The binder, an antibody Fv, covers a largely polar surface of a DUF1883 domain-containing protein from Achromobacter sp. AONIH1, made of a long, glycine-rich loop, nearby shorter loops and a few strand residues.

Target sequence: MDFLHKREYLHEGDVVVVDCSHRCNIWVTNDTNFSNYKNGRQYRGYGGGYTQLPARIPIPSTGYWNITLDLGGGSANIRHSIQILKA

Starting design: VH: QVQLQESGPGLVKPSETLSLTCTVSGYSDTDNVYDGWIRQPPGKGLEWIGSIQANGRAYYNPSLKTRVTISVDTSKNQFSLKLSSVTAADTAVYYCARAHLHQENGELSSGIDFDIWGQGTMVTVSS VL: QSALTQPPSASGSPGQSVTISCTGTSSNIGGYDFVSWYQQHPGKAPKLMIYEVSKRPSGVPDRFSGSKSGNTASLTVSGLQAEDEADYYCSSLGDGRTVVFGGGTKLTVL

In silico complex, binder last:
């Protein structure tokens, strides 16, 4: 599965801001749900699909979070940015 | 209200490619949806063919995977099915359908449950 | 051959309850909490009746209920009415975000 992934330690109230040159699904998940995503199992997470970018995804609790950009497969050169706005 | 409508030829010759389009009309939000194709041979049950998200990621029934392509054109509010090398076994009513991801406490689930269906279109594979 | 096994038929009298089973494996029903049930009247498209094992979409009466234990999901229709006569299909999420359907159950209201 073709995706971009960044694991970050974040705090409650931080906001993940994602921009992308192509439409993508953006998931912010804990470690368990990221593992489920990778293995094609049921998962839950924050974010999803966005018709308007940049996407702004509030972090609900302090801890490690996985920011995943699901690229839909096939696109070669996708420009993206992931920024963290601290609370 | 969102509505789905299948379109395409009702008769396809053996060995050719079955090609269908689903047009999404009415108030539509493409965030967090899976658009899918399901077929039903006469007198038989439902068979999932595949699903696609707006970013182009598709998932296919393993038994059909080598013959199936599903595509999305968000600018036209359409998604499509191509099924190659058809035989009489591919004769069925073909449905397009949409699944919305469900949200609880700000968190989305990855499940696929089709809550909006087209009326279906009969496709016969015959010489 | 369907990935999920349902009885081919079920029946009950008006006002009674009927339960339709749907048996899969750990790769679908047992491994996920994404079981759906669809009702299909003759000549019509399927209608979603239950999602996520036990939840009802808006407009579906509470006499339709769902549950799951291990690899088996169940749809219970209580207070049977004539309009409940239809085909019923279970569906589950499978590995790799595939979707699998049961073979269907024809429910007859006697």
């Amino acid at each position: 599965m073709d995706f971009l992934h960044k694991r970050e330690y974040l705090h409650e109230g931080d906001v993940v801001v994602v921009d992308c040159s192509h439409r993508c699904n953006i998931w912010v998940t804990n470690d368990t749900n990221f593992s489920n995503y990778k293995n094609g199992r049921q998962y839950r997470g924050y974010g999803g699909g966005y018709t308007q970018l940049p996407a702004r995804i509030p972090i609900p609790s302090t801890g490690y979070w996985n920011i995943t950009l699901d690229l839909g497969g096939g696109s070669a050169n996708i420009r993206h940015s992931i920024q963290i706005l601290k609370a | 209200q969102v509505q789905l409508q299948e379109s395409g030829p009702g008769l396809v010759k053996p060995s050719e490619t079955l090609s269908l389009t689903c047009t999404v009309s009415g108030y539509s939000d493409t965030d967090n949806v899976y658009d899918g194709w399901i077929r039903q041979p006469p007198g038989k049950g439902l068979e999932w063919i595949g699903s696609i998200q707006a970013n182009g990621r598709a998932y296919y029934n393993p038994s059909l995977k080598t013959r199936v392509t599903i595509s999305v054109d968000t600018s036209k509010n359409q998604f499509s099915l191509k099924l190659s090398s058809v035989t009489a076994a591919d004769t069925a009513v073909y449905y397009c359908a949409r699944a919305h991801l469900h949200q609880e406490n700000g968190e989305l689930s990855s499940g696929i449950d089709f809550d909006i269906w087209g009326q279906g279109t009969m496709v016969t594979v015959s010489s | 051959q369907s990935a999920l096994t349902q009885p081919p038929s079920a029946s009950g009298s008006p006002g009674q309850s009927v339960t339709i089973s749907c048996t899969g494996t750990s790769s679908n029903i047992g491994g996920y909490d994404f079981v759906s049930w669809y009702q299909q009247h003759p000549g019509k498209a399927p209608k979603l009746m239950i999602y996520e094992v036990s939840k009802r979409p808006s407009g579906v009466p509470d006499r339709f209920s769902g549950s799951k234990s291990g690899n088996t999901a169940s749809l219970t229709v209580s207070g049977l009415q004539a309009e409940d006569e239809a085909d019923y299909y279970c569906s589950s999420l499978g590995d790799g975000r595939t979707v699998v359907f049961g073979g269907g159950t024809k429910l007859t209201v006697l």

Numbering is sequential along the target, the heavy chain (HC) and the light chain (LC). The HC meets target R23 to W27, Y43 to T51 and the area around D70, while the LC lies near target R41 and Q42. Every structure and outcome here is computed by prediction, and none is measured.

Q: HC G106, in CDR-H3, only grazes target Y46. Does G to M at position 106 raise predicted binding?

A: It doesn't; it lowers it. The mutant has no reliable pose. The loop may need glycine's flexibility or small size.

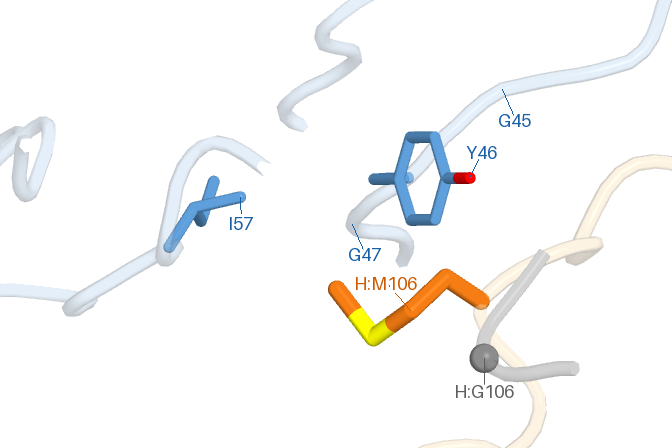
The G to M edit at HC 106 near target G45, Y46 and G47, with the old side chain gray, the new one orange and target residues blue. In every panel, a dashed line is a polar contact in that particular model; the text follows the consensus of the predictions, so the two can differ.

Q: HC N32, in CDR-H1, hydrogen bonds to the backbone of target G49. What would you expect from N to S at position 32?

A: Expect weaker binding, likely. The complex cannot be placed with confidence. Serine may be too short to reach the backbone that asparagine's amide finds.

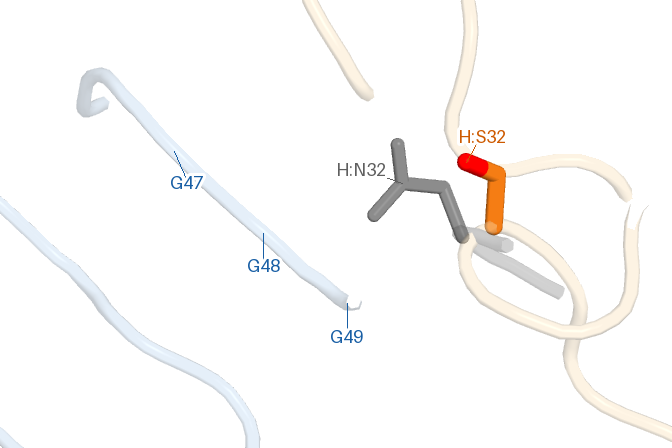
The N to S edit at HC 32, laid onto the earlier pose, with target G47, G48 and G49.

Q: HC N55, in CDR-H2, rests against target R23 and C24 and hydrogen bonds to the D70 backbone. Is the mutant with N to L at position 55 a poorer predicted binder than the working design?

A: Yes, a poorer one, with an uncertain pose. Leucine's side chain cannot hydrogen bond, and its bulk may sit badly among polar groups.

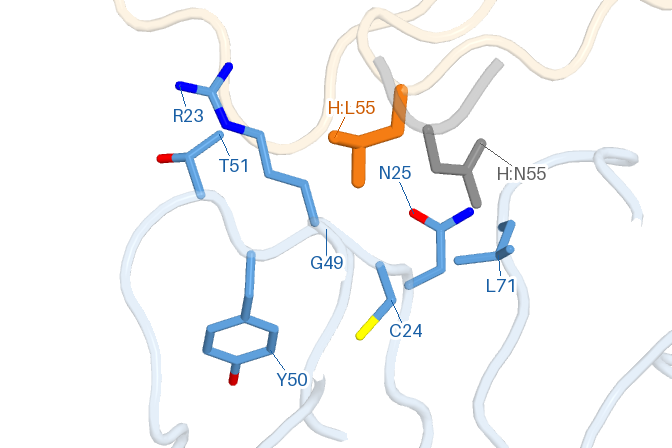
The N to L edit at HC 55, with target R23, C24 and N25.

Q: HC A54 lies against target R23. LC G31 bonds through its backbone to target R41, and LC R97 bonds to the target Y37 backbone and leans on Y43. How does a mutant fare with A to E at HC position 54, G to Q at LC position 31 and R to Y at LC position 97?

A: It is predicted to fare worse. With three edits and no dependable structure, the cause cannot be located.

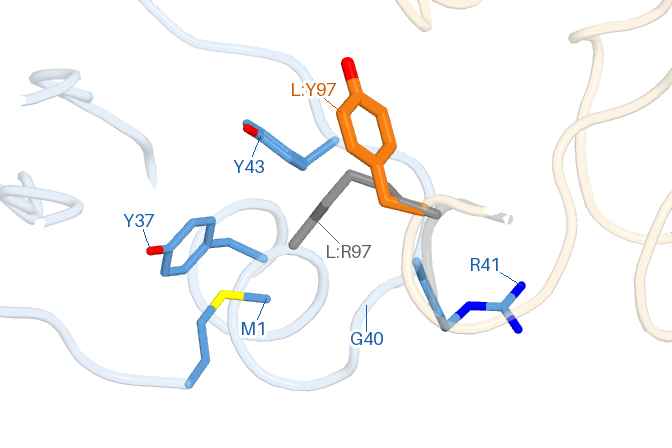
The R to Y edit at LC 97, laid onto the earlier pose, with target Y37, R41 and Y43.

Q: HC S110, in CDR-H3, nestles against target Y43 and hydrogen bonds to its backbone through both main chain and side chain. Does S to I at position 110 raise predicted binding?

A: It doesn't; it lowers it, and no clear pose emerges. Isoleucine removes the hydroxyl and probably crowds the close approach of the two backbones.

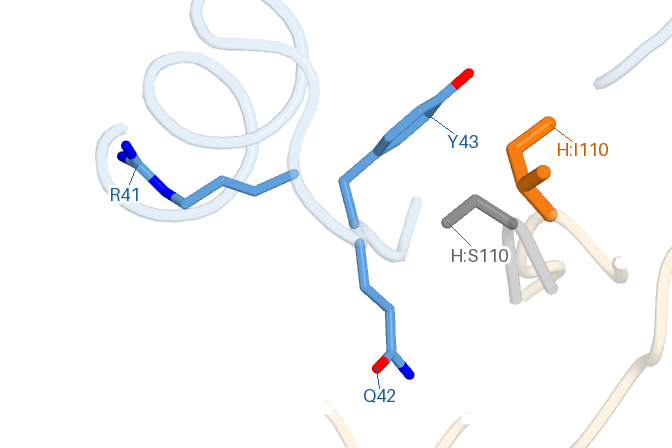
The S to I edit at HC 110, with target R41, Q42 and Y43.

Q: HC N55 touches target R23, C24 and the D70 backbone. What would you expect from N to R at position 55?

A: Expect weaker binding, likely. The placement is again unreliable. Arginine is polar where leucine is not, so their shared problem may be size.

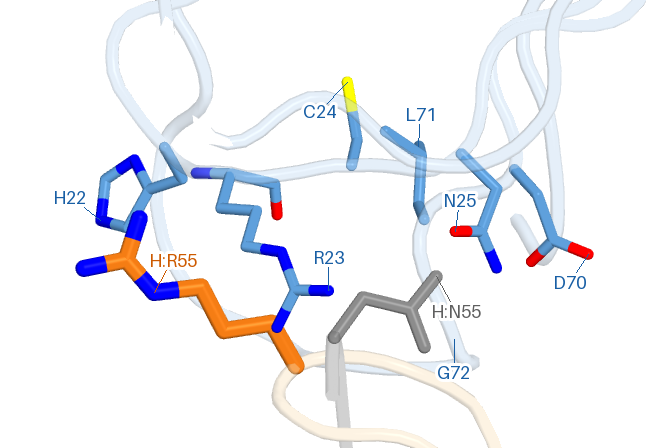
The N to R edit at HC 55, with target R23, C24 and D70.

Q: HC L108 sits against target W27 and pairs backbones with G45, HC S110 holds target Y43, and LC G94 brushes target G40. Is a mutant with L to Y at HC position 108, S to Q at HC position 110 and G to S at LC position 94 a poorer predicted binder?

A: Yes, a poorer one, with no trustworthy pose. Enlarging HC S110 is a suspect, given the isoleucine result, but the edits are not separated here.

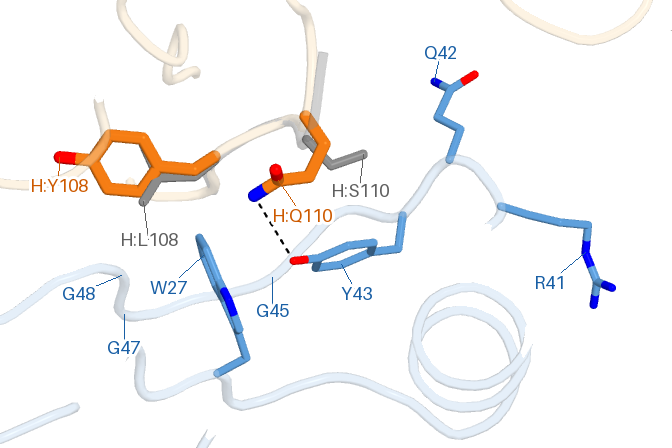
The L to Y edit at HC 108 and S to Q at HC 110, with target W27, Y43 and G45.

Q: HC N55 contacts target R23, C24 and D70, HC S110 bonds to target Y43, and LC Y32 lies across target R41 and Q42. How does a mutant fare with N to D at HC position 55, S to L at HC position 110 and Y to L at LC position 32?

A: It is predicted to fare worse, and its pose is unresolved. It again replaces the small hydroxyl side chain at HC 110, though either other edit could contribute.

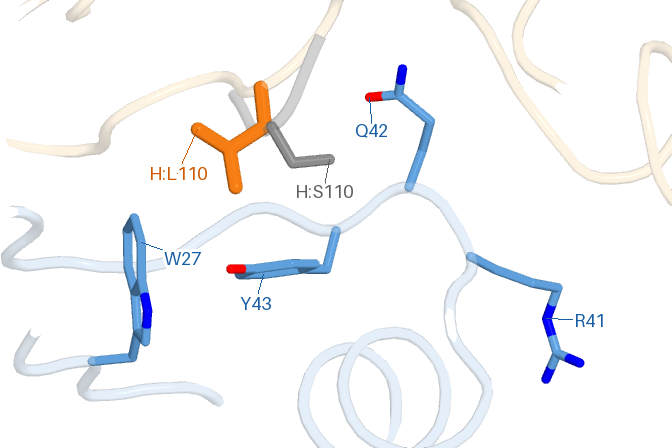
The S to L edit at HC 110, with target R41, Q42 and Y43.

Q: LC Y32, in CDR-L1, lays its ring against target R41 and Q42. Does Y to S at position 32 raise predicted binding?

A: It does, and this mutant becomes the working design. The serine hydrogen bonds to target Q42. LC E52 gains a salt bridge to target R44 as HC E107 loses one, and LC R97 pairs backbones with target G40 while LC G31 releases R41. A small polar residue probably lets the LC settle more favorably against this loop.

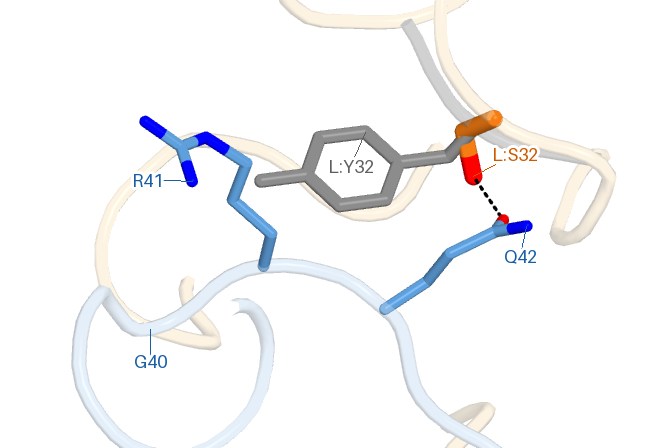
The Y to S edit at LC 32, with target G40, R41 and Q42.

Q: HC A54 touches target R23, HC G106 skims target G45 and Y46, and HC E107 runs along target R44 to Y46. What would you expect from A to Q at position 54, G to Y at position 106 and E to N at position 107?

A: Expect much weaker binding, likely. No convincing complex is modelled. Losing the glycine, or the negative charge beside target R44, could matter, but no single edit can be blamed.

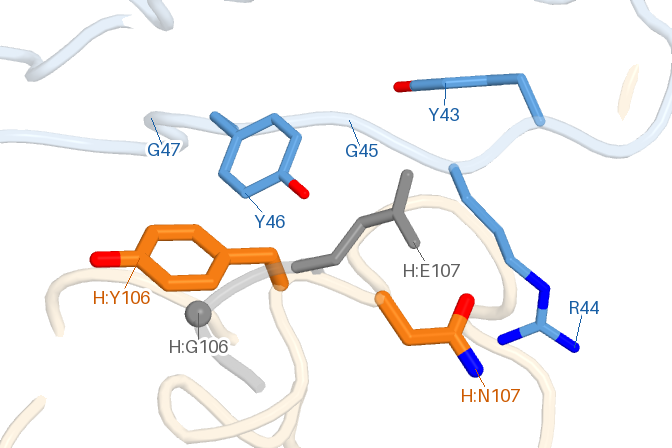
The E to N edit at HC 107 and G to Y at HC 106, laid onto the earlier pose, with target R44, G45 and Y46.

Q: HC L108, in CDR-H3, presses on target W27 and shares a backbone hydrogen bond with G45. Is the mutant with L to Y at position 108 a poorer predicted binder?

A: No, it is a far better one, and it becomes the working design. Tyrosine keeps both contacts, and HC N32 gains a bond to the target G47 backbone. HC D31, A54 and R57 each give up a contact. A broad aromatic ring may fit tryptophan better than leucine does, although the contacts alone do not explain so large a gain. The earlier loss with this edit probably reflects its companion edits or the different LC background.

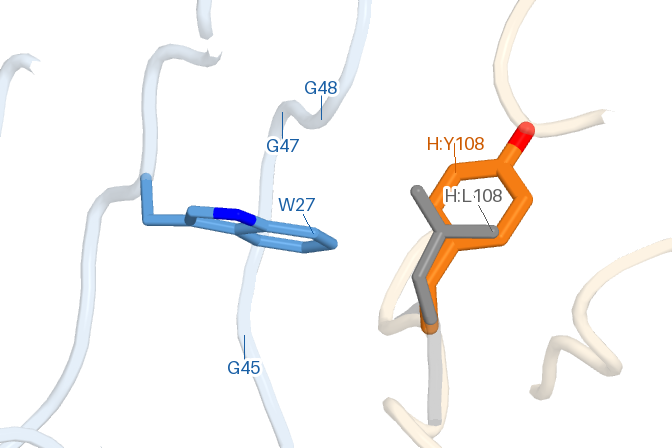
The L to Y edit at HC 108, with target W27, G45 and G47.

Q: HC Q53 hydrogen bonds to target N25, HC Q103 has no lasting target contact, and LC G31 grazes target Q42. How does a mutant fare with Q to D at HC position 53, Q to I at HC position 103 and G to F at LC position 31?

A: It is predicted to fare far worse. HC D53 hardly reaches target N25, and HC I103 remains uninvolved. LC F31 leans on target R41, while LC S32 loses its bond to Q42. The new ring may disturb CDR-L1, but it is not tested alone. Added CDR-H2 contacts with target R23 and C24 evidently do not compensate.

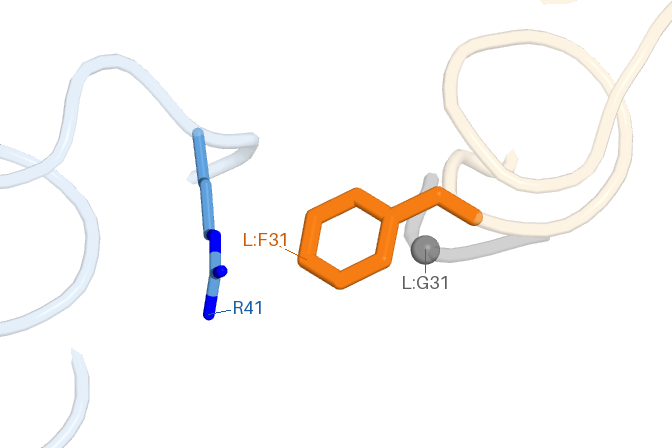
The G to F edit at LC 31, with target R41.

Q: LC D95, in CDR-L3, makes only glancing contact with target G40. Does D to R at position 95 raise predicted binding?

A: It doesn't; binding is about flat, and the edit is not kept. Arginine bonds to the target N39 backbone, and LC D33 comes against target Q42. Tolerance of a charge reversal suggests that this position contributes little.

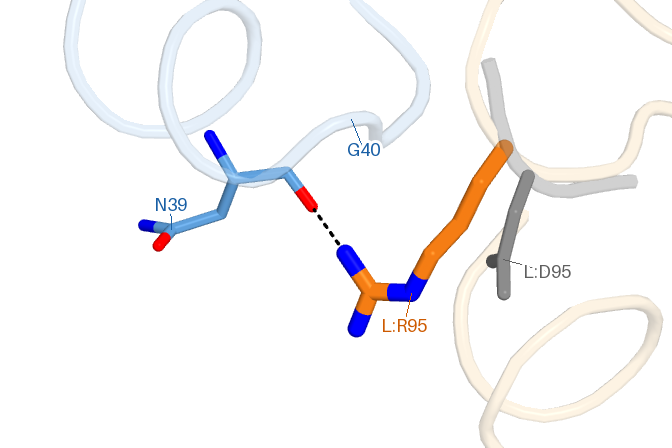
The D to R edit at LC 95, with target N39 and G40.

Q: HC Q53 bonds to target N25, HC N55 now bonds to target R23 and N25, and LC F34 lies against target Q42 and bonds to it through its backbone. What would you expect from Q to D at HC position 53, N to G at HC position 55 and F to Y at LC position 34?

A: Expect stronger binding, probably; all three edits enter the working design. HC D53 bonds to target N25 despite the nearby like charge of target D70, and the HC G55 backbone also bonds to N25. LC Y34 stays against target Q42 without the backbone bond. HC T30 gains target T51 and the HC A54 backbone bonds to target R23, while HC S109 releases R44. Glycine may make room for CDR-H2 to settle, consistent with the losses from larger residues there, but the credit belongs to the set.

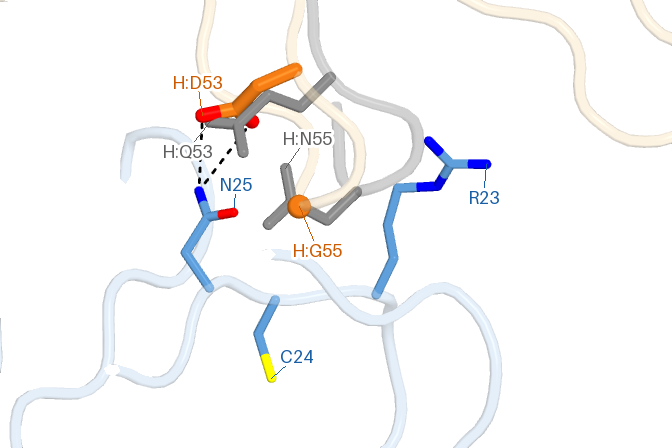
The N to G edit at HC 55 and Q to D at HC 53, with the old binder laid onto the new pose, beside target R23, C24 and N25.

Q: HC G55 bonds to target N25, HC Y108 contacts target W27 and G45, and LC D95 brushes target G40. Is a mutant with G to N at HC position 55, Y to L at HC position 108 and D to E at LC position 95 a poorer predicted binder?

A: Yes, a far poorer one. HC N55 touches target R23, C24 and N25, HC L108 keeps W27 and G45, and LC E95 has no stable contact. HC T30 loses target T51, and HC D31 no longer rests on Y50. Giving up the tyrosine is a likely contributor, given its effect alone, and restoring asparagine may add to the loss.

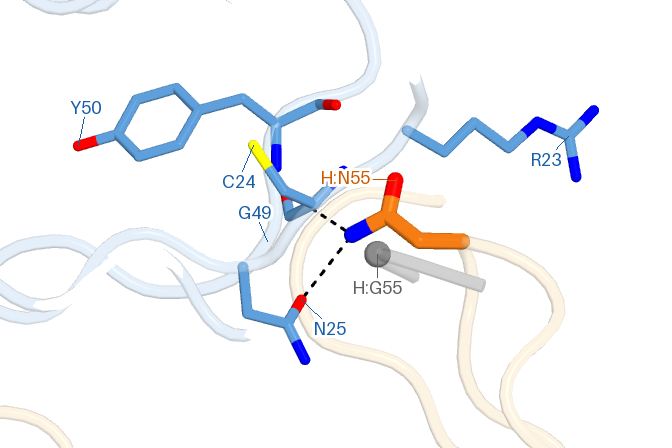
The G to N edit at HC 55, with target R23, C24 and N25.

The best design therefore carries D53, G55 and Y108 in the HC, and S32 and Y34 in the LC. It is predicted to bind far better than the start, with a confidently modelled interface.

Final design: VH: QVQLQESGPGLVKPSETLSLTCTVSGYSDTDNVYDGWIRQPPGKGLEWIGSIDAGGRAYYNPSLKTRVTISVDTSKNQFSLKLSSVTAADTAVYYCARAHLHQENGEYSSGIDFDIWGQGTMVTVSS VL: QSALTQPPSASGSPGQSVTISCTGTSSNIGGSDYVSWYQQHPGKAPKLMIYEVSKRPSGVPDRFSGSKSGNTASLTVSGLQAEDEADYYCSSLGDGRTVVFGGGTKLTVL

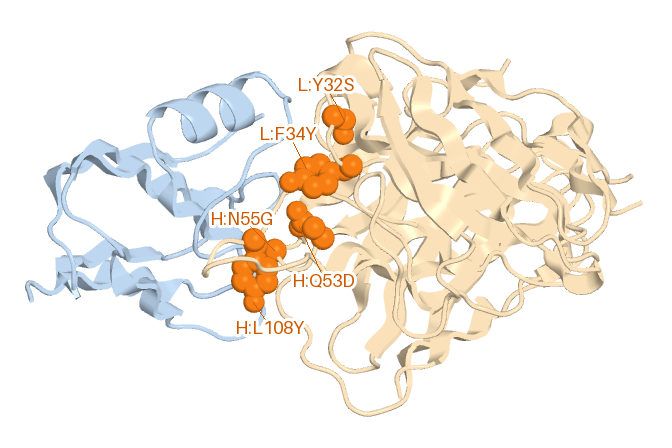
The whole final complex, with the target pale blue, the binder pale orange and side chains that differ from the start as orange spheres.

For this target, the predictions favor tyrosine at HC 108 against target W27 and a small hydrogen-bonding residue at LC 32 beside target Q42, each supported by a single edit. They also favor polar side chains that reach the long loop's backbone: serine at HC 110 for target Y43, and asparagine at HC 32 for target G47 and G49. HC D53, HC G55 and LC Y34 are favored only as a group. The final model also pairs HC E107 with target R44 and HC R57 with target D70, though neither salt bridge is tested alone.

The predictions argue against bulky residues at HC 55, 106 and 110 and, less clearly, against enlarging HC A54 or LC G31. An added contact, as at LC 95, need not improve predicted binding.